Engineer: The target is a UrcA family protein from Pseudomonadota, possibly a single domain of it: MRPLTLIAVATSIFTSVSAFAQAQPERLEFRDDVPIEVYLSLLAQVAPPARDGAEAYLAAFQSRCGRAMRTVELRRAFAEADGDPTLMAMVRASHQRDAATLQRLAAQVSCPPRS

The starting binder is a nanobody, numbered sequentially rather than by an antibody scheme: EVQLLESGGGEVQPGGSLRLSCAASGFTFKDFMMSWYRQAPGKQREWVSTILPNGTIHYAESVKGRFTISRDNAKNTLYLQMSSLRAEDTAVYYCAAERLTLSPGSGFHLIFDDYWGQGTLVTVKP

Predicted structure:
Amino acid sequence: MRPLTLIAVATSIFTSVSAFAQAQPERLEFRDDVPIEVYLSLLAQVAPPARDGAEAYLAAFQSRCGRAMRTVELRRAFAEADGDPTLMAMVRASHQRDAATLQRLAAQVSCPPRS
Amino acid sequence: EVQLLESGGGEVQPGGSLRLSCAASGFTFKDFMMSWYRQAPGKQREWVSTILPNGTIHYAESVKGRFTISRDNAKNTLYLQMSSLRAEDTAVYYCAAERLTLSPGSGFHLIFDDYWGQGTLVTVKP
Repeated sequence: MRPLTLIAVATSIFTSVSAFAQAQPERLEFRDDVPIEVYLSLLAQVAPPARDGAEAYLAAFQSRCGRAMRTVELRRAFAEADGDPTLMAMVRASHQRDAATLQRLAAQVSCPPRS
Repeated sequence: EVQLLESGGGEVQPGGSLRLSCAASGFTFKDFMMSWYRQAPGKQREWVSTILPNGTIHYAESVKGRFTISRDNAKNTLYLQMSSLRAEDTAVYYCAAERLTLSPGSGFHLIFDDYWGQGTLVTVKP
């Protein structure tokens, strides 16, 4: 009798593909509902020039991605370690009154997958 | 440690009034943006009103002119005075607290905190 060799086939490849399908919807529903202007008003109380940087980022996002950013996406971009380094650099450039750097960074705003 | 406890819900006739309260503990209340949300049966949670630490107030269009948000920082309490109540105002009402802080010692990061209450039911009877 030959021992049946278990085909340890390709299961790792299928595991990586499933991550694309599932990661995004729950994040978009979390903490959404505050209008983005209200959130920007909170940001202005923390650091007034940082509001201007965030507004420039949102405008660039609208122009490059063809949609308004949701509040939950902006919260994630500020709060998480894997957030958007372009946003944080734009907020910093605005805080420093560096308009040339702010404009250059606006051209680098990326479009995440919609979920 | 952190608690947000809503109260003041109940049944009311159309055109009636209710005052909701949210008692807060375990955090520095005055530093937080305080909000009311609501969730009607079978619907998603929606934003109602917000009062910022500096006292700036915002309302959802559907409640503007009928609801008044306020806070008492000495009592760590958020309020929602609801007037001219309608059937579409029937929902569970939630208190939420949110703070952003700037951390210059950490390379200019924004630190995000949020807390939620358990809710209080408001029913507007036909």

Where does it sit?

Analyst: On a largely helical surface, where the target's hydrophobic V38, L42, F78 and V91 lie among polar residues such as Q45, R75 and H95. All structures and effects on binding here are computed, not measured.

Engineer: Does L110->F weaken or strengthen the predicted association?

Analyst: It does neither, so we keep the start. In CDR3, L110 rests against the target's F78. Phenylalanine also reaches target V46 and A50, but the extra hydrophobic contact brings no evident benefit.

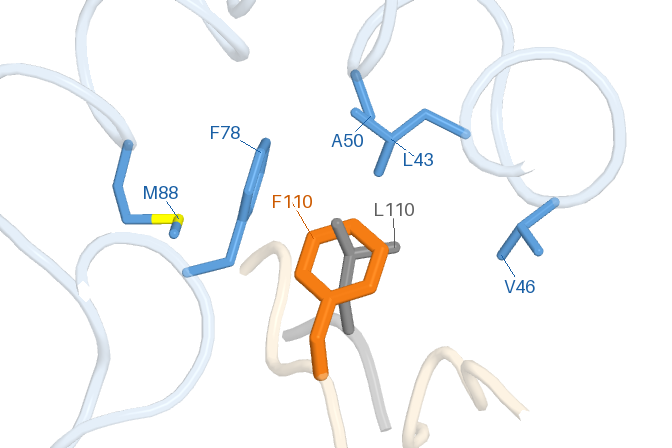
L110->F, with the old side chain gray, the new one orange, and target L43, V46, A50, F78 and M88 blue. Only one of the repeated predictions is pictured each time, with dashes for its possible hydrogen bonds; the description keeps to bonds found in a majority of the models.

Engineer: After M33->F with T50->L, does predicted binding go down?

Analyst: Yes, sharply. M33 in CDR1 touches target L42, and T50 in CDR2 touches target V38. The bulkier pair may crowd that helix, but this design cannot be placed reliably, and neither change can be blamed alone.

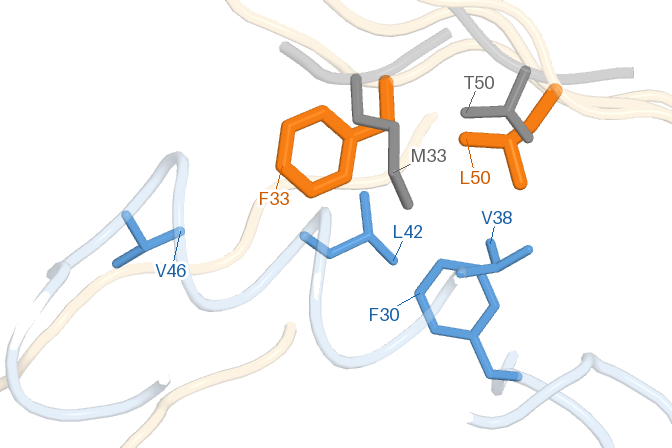
M33->F and T50->L, with target F30, V38, L42 and V46.

Engineer: How would you tag L52->S, F108->Y and L110->I together: better, worse or tie?

Analyst: Worse, by prediction. L52 in CDR2 covers target S41, L42 and Q45, whereas serine only grazes Q45. The binder shifts, and its N54 stops leaning on Q45. Both CDR3 replacements keep their old partners, and I110 adds target A50, so losing the leucine at 52 is a plausible but unproven cause.

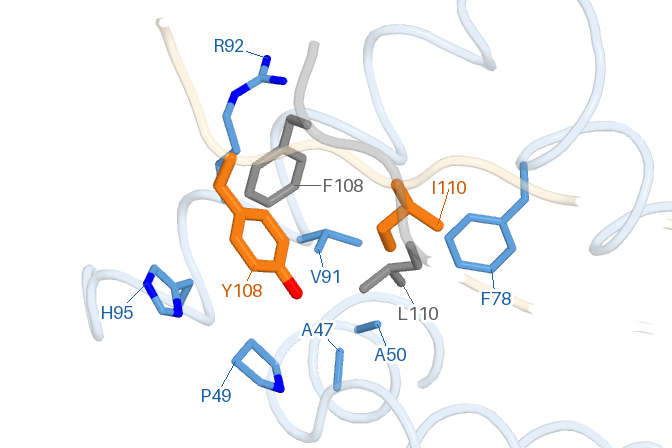
F108->Y and L110->I, with target A47, P49, A50, F78, V91, R92 and H95.

Engineer: Evaluate L52->D, E98->A and L102->D: better binder, worse binder or equivalent?

Analyst: A far worse predicted binder, with no dependable placement. Alanine cannot keep E98's salt bridge to target R75, and charges replace leucines that lie against target L42 and A47. Burying a carboxylate is generally costly, so any of these could contribute.

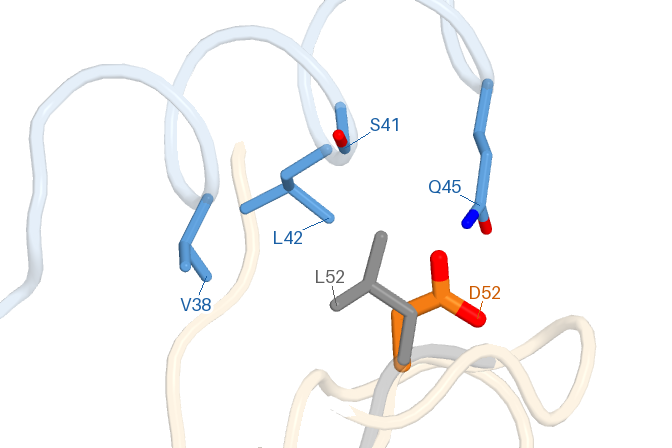
L52->D laid onto the earlier design's pose, with target V38, S41, L42 and Q45.

Engineer: Is the design with M33->F, H58->Y and F108->N worse than the working design?

Analyst: Yes, it is predicted to be much worse. The original residues meet target L42, V38 and the V91, R92 and H95 patch, respectively. Asparagine offers that patch less surface than an aromatic ring, but the new arrangement is too uncertain to assign a cause.

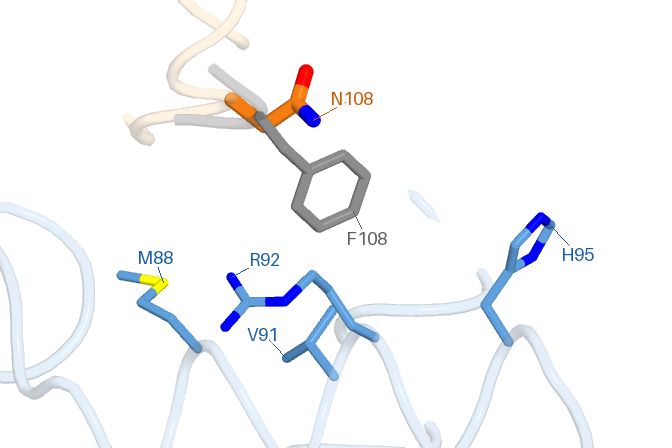
F108->N, with target M88, V91, R92 and H95.

Engineer: What is the expected effect of M33->V?

Analyst: It is expected to diminish binding. Valine still touches target L42, but the binder moves. Its H58 gains a hydrogen bond to target S41, while its R45 approaches the like-charged target R31. Methionine's longer, flexible side chain may allow better seating.

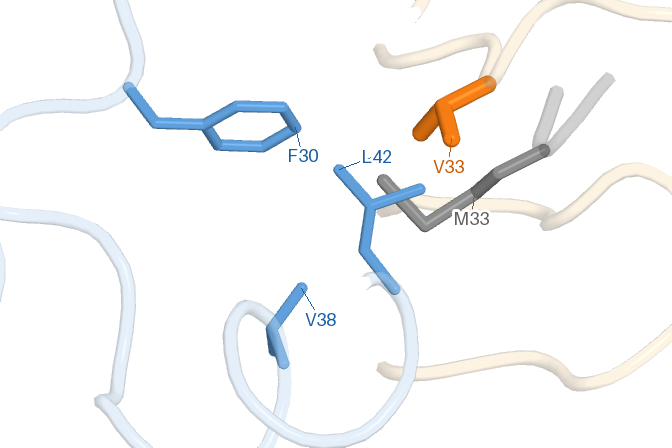
M33->V, with target F30, V38 and L42.

Engineer: Do M33->L, L52->Q and P53->S weaken or strengthen the association?

Analyst: They weaken it greatly in the prediction. All three original residues gather around target L42. Reshaping that cluster and making it more polar probably spoils the fit, though the new contacts cannot be trusted.

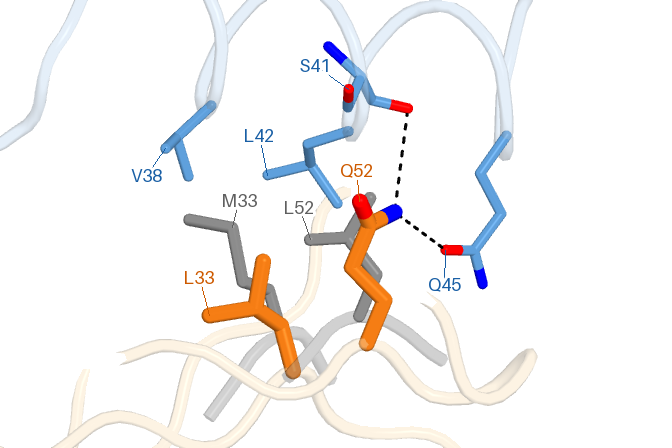
L52->Q and M33->L, with target V38, S41, L42 and Q45.

Engineer: After L100->V, T101->S and F108->Y, does binding go down?

Analyst: No, it is predicted to go up, and this becomes the working design. In CDR3, Y108 keeps target V91 and H95, trades R92 for P49, and hydrogen-bonds to H95, as its added hydroxyl allows. V100 keeps target L42 and exchanges Y39 for L43 and V46, while binder position 101 only brushes V46 either way. This design alone cannot apportion the credit.

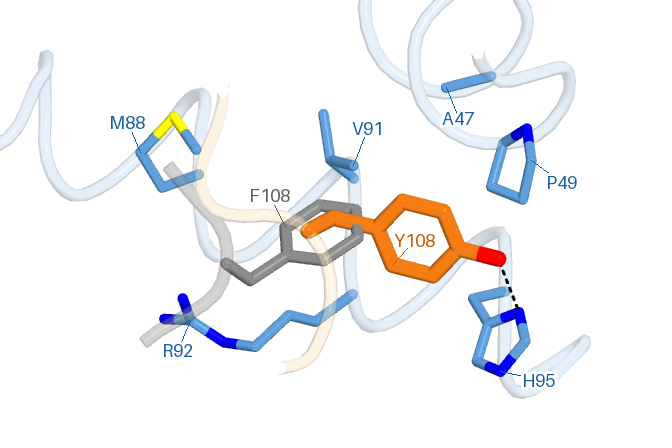
F108->Y, with target A47, P49, M88, V91, R92 and H95.

Engineer: Better, worse or tie for P53->N?

Analyst: Worse, as modelled. This CDR2 proline sits at the edge of target L42 and Q45. Asparagine makes a hydrogen bond to Q45, but the binder shifts and its framework Y37 loses one to target D33. Proline's rigidity may matter more than its contacts.

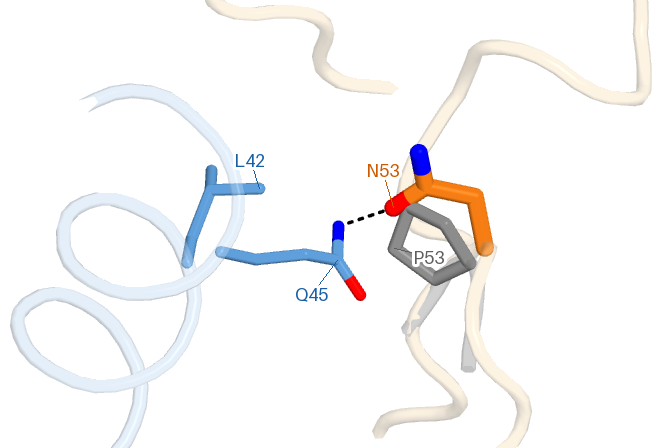
P53->N, with target L42 and Q45.

Engineer: Does G107->D give a better, worse or equivalent binder?

Analyst: A better predicted binder, so the change is carried forward. Neither residue at this CDR3 position holds a steady target contact. Elsewhere, framework Y37 gains a hydrogen bond to target R27, and framework Q44 and R45 meet target F30 and P25. Aspartate might restrict the loop's flexibility, but no direct contact explains the gain.

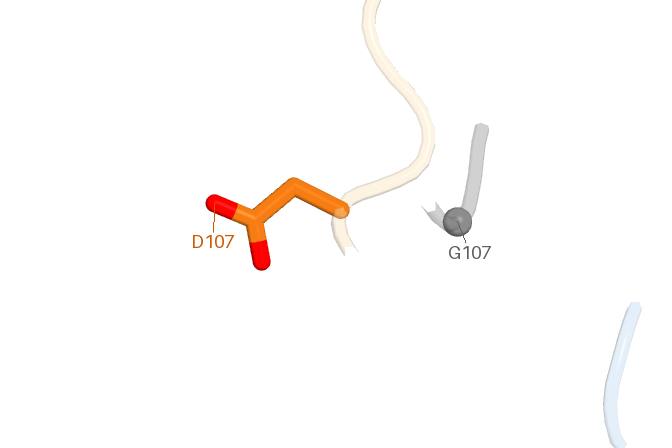
G107->D, with no target residue close enough to draw.

Engineer: Is V100->L with S101->T worse than the working design?

Analyst: No, it is predicted to be better, and both restored residues stay. Leucine keeps target L43, L42 and V46 and also reaches Y39, which now touches binder M33 and hydrogen-bonds to binder E98. Position 101 has no lasting contact, so leucine's reach is the likelier reason. This also suggests that F108->Y drives the earlier gain.

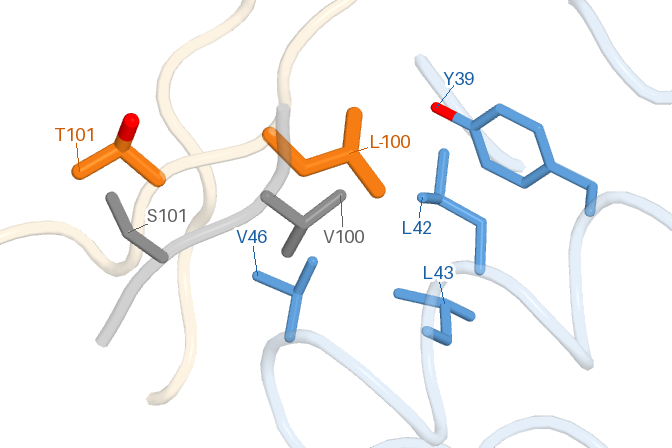
V100->L and S101->T, with target Y39, L42, L43 and V46.

Engineer: What should I expect from E98->D with L110->F?

Analyst: Binding is expected to fall steeply. The shorter aspartate keeps the salt bridge to target R75 but loses Y39. F110 touches more of the hydrophobic surface, yet loses the backbone hydrogen bond to target F78. Since L110->F alone ties in the starting design, suspicion falls on E98->D, although the background differs.

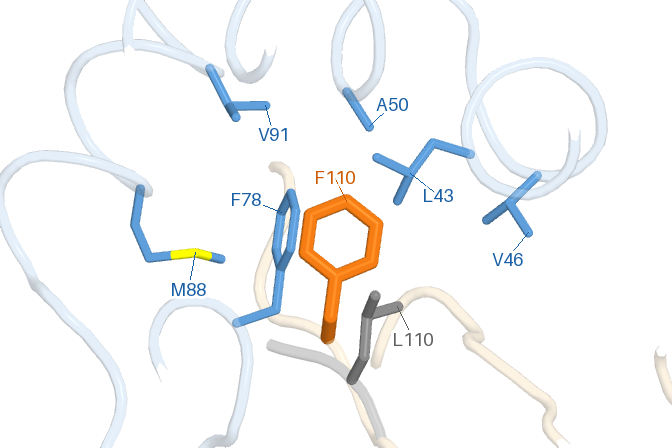
L110->F, with target L43, V46, A50, F78, M88 and V91.

Engineer: Do L110->S and D114->S weaken or strengthen the association?

Analyst: They are predicted to weaken it. S110 forms hydrogen bonds to the target backbone at F78, D82 and G83, but S114 gives up a salt bridge to target R27 and the binder shifts. The new bonds apparently do not repay the lost charge pair and hydrophobic bulk.

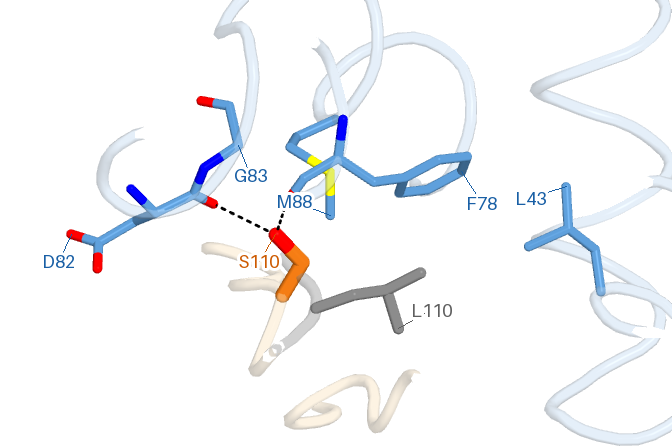
L110->S, with target L43, F78, D82, G83 and M88.

Engineer: With T50->N, L102->K and I111->N, does predicted binding drop?

Analyst: Yes, a long way. N50 still skims target V38, K102 still meets target A47, and N111 loses only a faint touch on target E80. These local differences explain little, though elsewhere binder Y37 loses its hydrogen bonds to target R27 and D33.

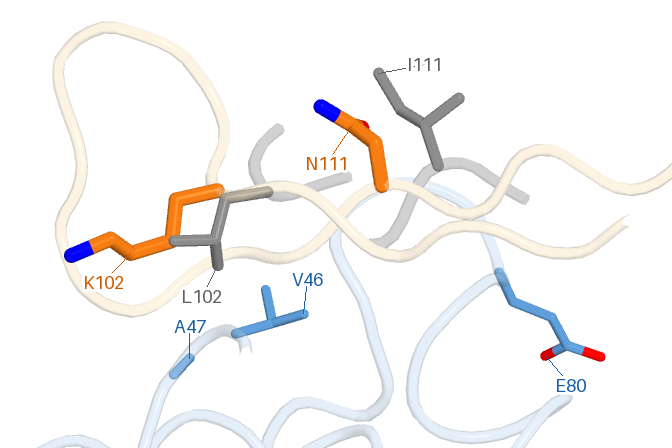
L102->K and I111->N, with target V46, A47 and E80.

Engineer: Tag E98->D, L102->S and L110->W as better, worse or tie.

Analyst: Far worse in the prediction. D98 again holds target R75 without Y39, and S102 lets go of target A47. Tryptophan spreads over target A47, A50 and F78 but loses the backbone bond to F78, and the binder is displaced. Shortened reach and added bulk could both contribute.

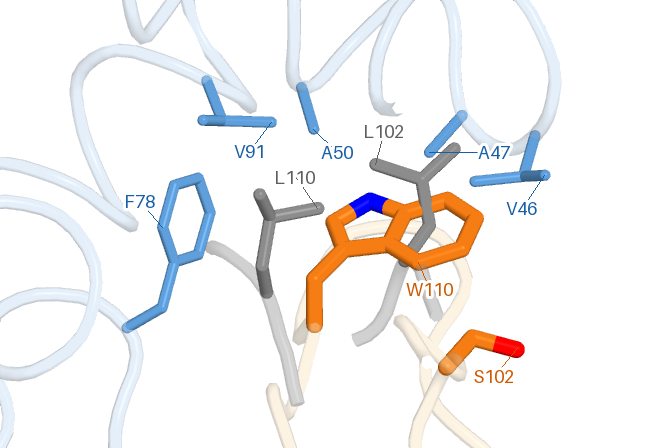
L110->W and L102->S, with the old binder laid onto the new pose beside target V46, A47, A50, F78 and V91.

Engineer: Evaluate L110->Q: better, worse or equivalent?

Analyst: A worse binder, as computed. Glutamine keeps leucine's contacts with target F78 and adds hydrogen bonds to Y39 and the R75 backbone. However, the binder repositions, and its Y37 loses target R27 and F30. A polar side chain seems less suited to this hydrophobic spot, even when it finds partners.

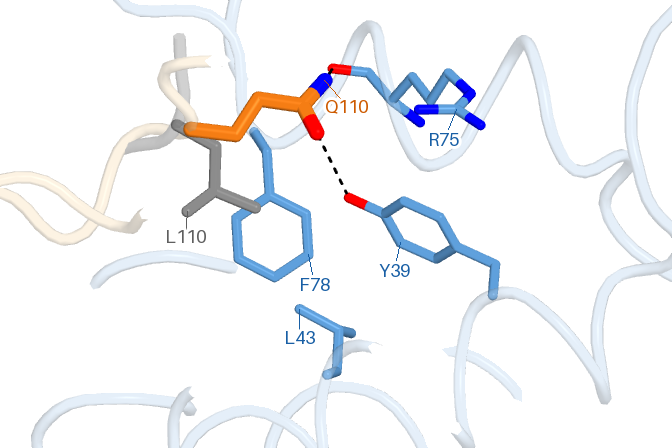
L110->Q, with target Y39, L43, R75 and F78.

Engineer: Which design ranks highest overall?

Analyst: The one differing from the start by G107->D and F108->Y, predicted to bind far better and with a confidently modelled interface: EVQLLESGGGEVQPGGSLRLSCAASGFTFKDFMMSWYRQAPGKQREWVSTILPNGTIHYAESVKGRFTISRDNAKNTLYLQMSSLRAEDTAVYYCAAERLTLSPGSDYHLIFDDYWGQGTLVTVKP

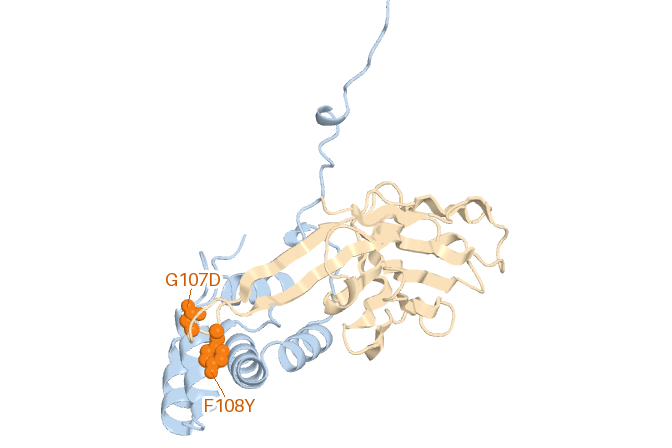
The whole final complex, with the target pale blue, the binder pale orange and side chains differing from the start as orange spheres.

Engineer: So what does this target want from a binder?

Analyst: The predictions favor hydrophobic cover around target Y39 and L42, supplied by binder M33, L52, P53 and L100, with L102 against target A47. At target F78 they favor leucine at binder position 110, with phenylalanine offering no advantage, and F112 alongside.

They also favor polar groups with sufficient reach: glutamate at 98 for target Y39 and R75, and tyrosine at 108 for target H95. Aspartate is preferred to glycine at 107, apparently indirectly, while binder D114 and framework residues including Y37 engage the target from R27 to D33.

They argue against replacing the binder's M33 or P53, shortening E98, or making positions 52, 102 and 110 polar, though much of that evidence comes from combined changes. An added hydrogen bond is not enough when the rest of the interface shifts out of place.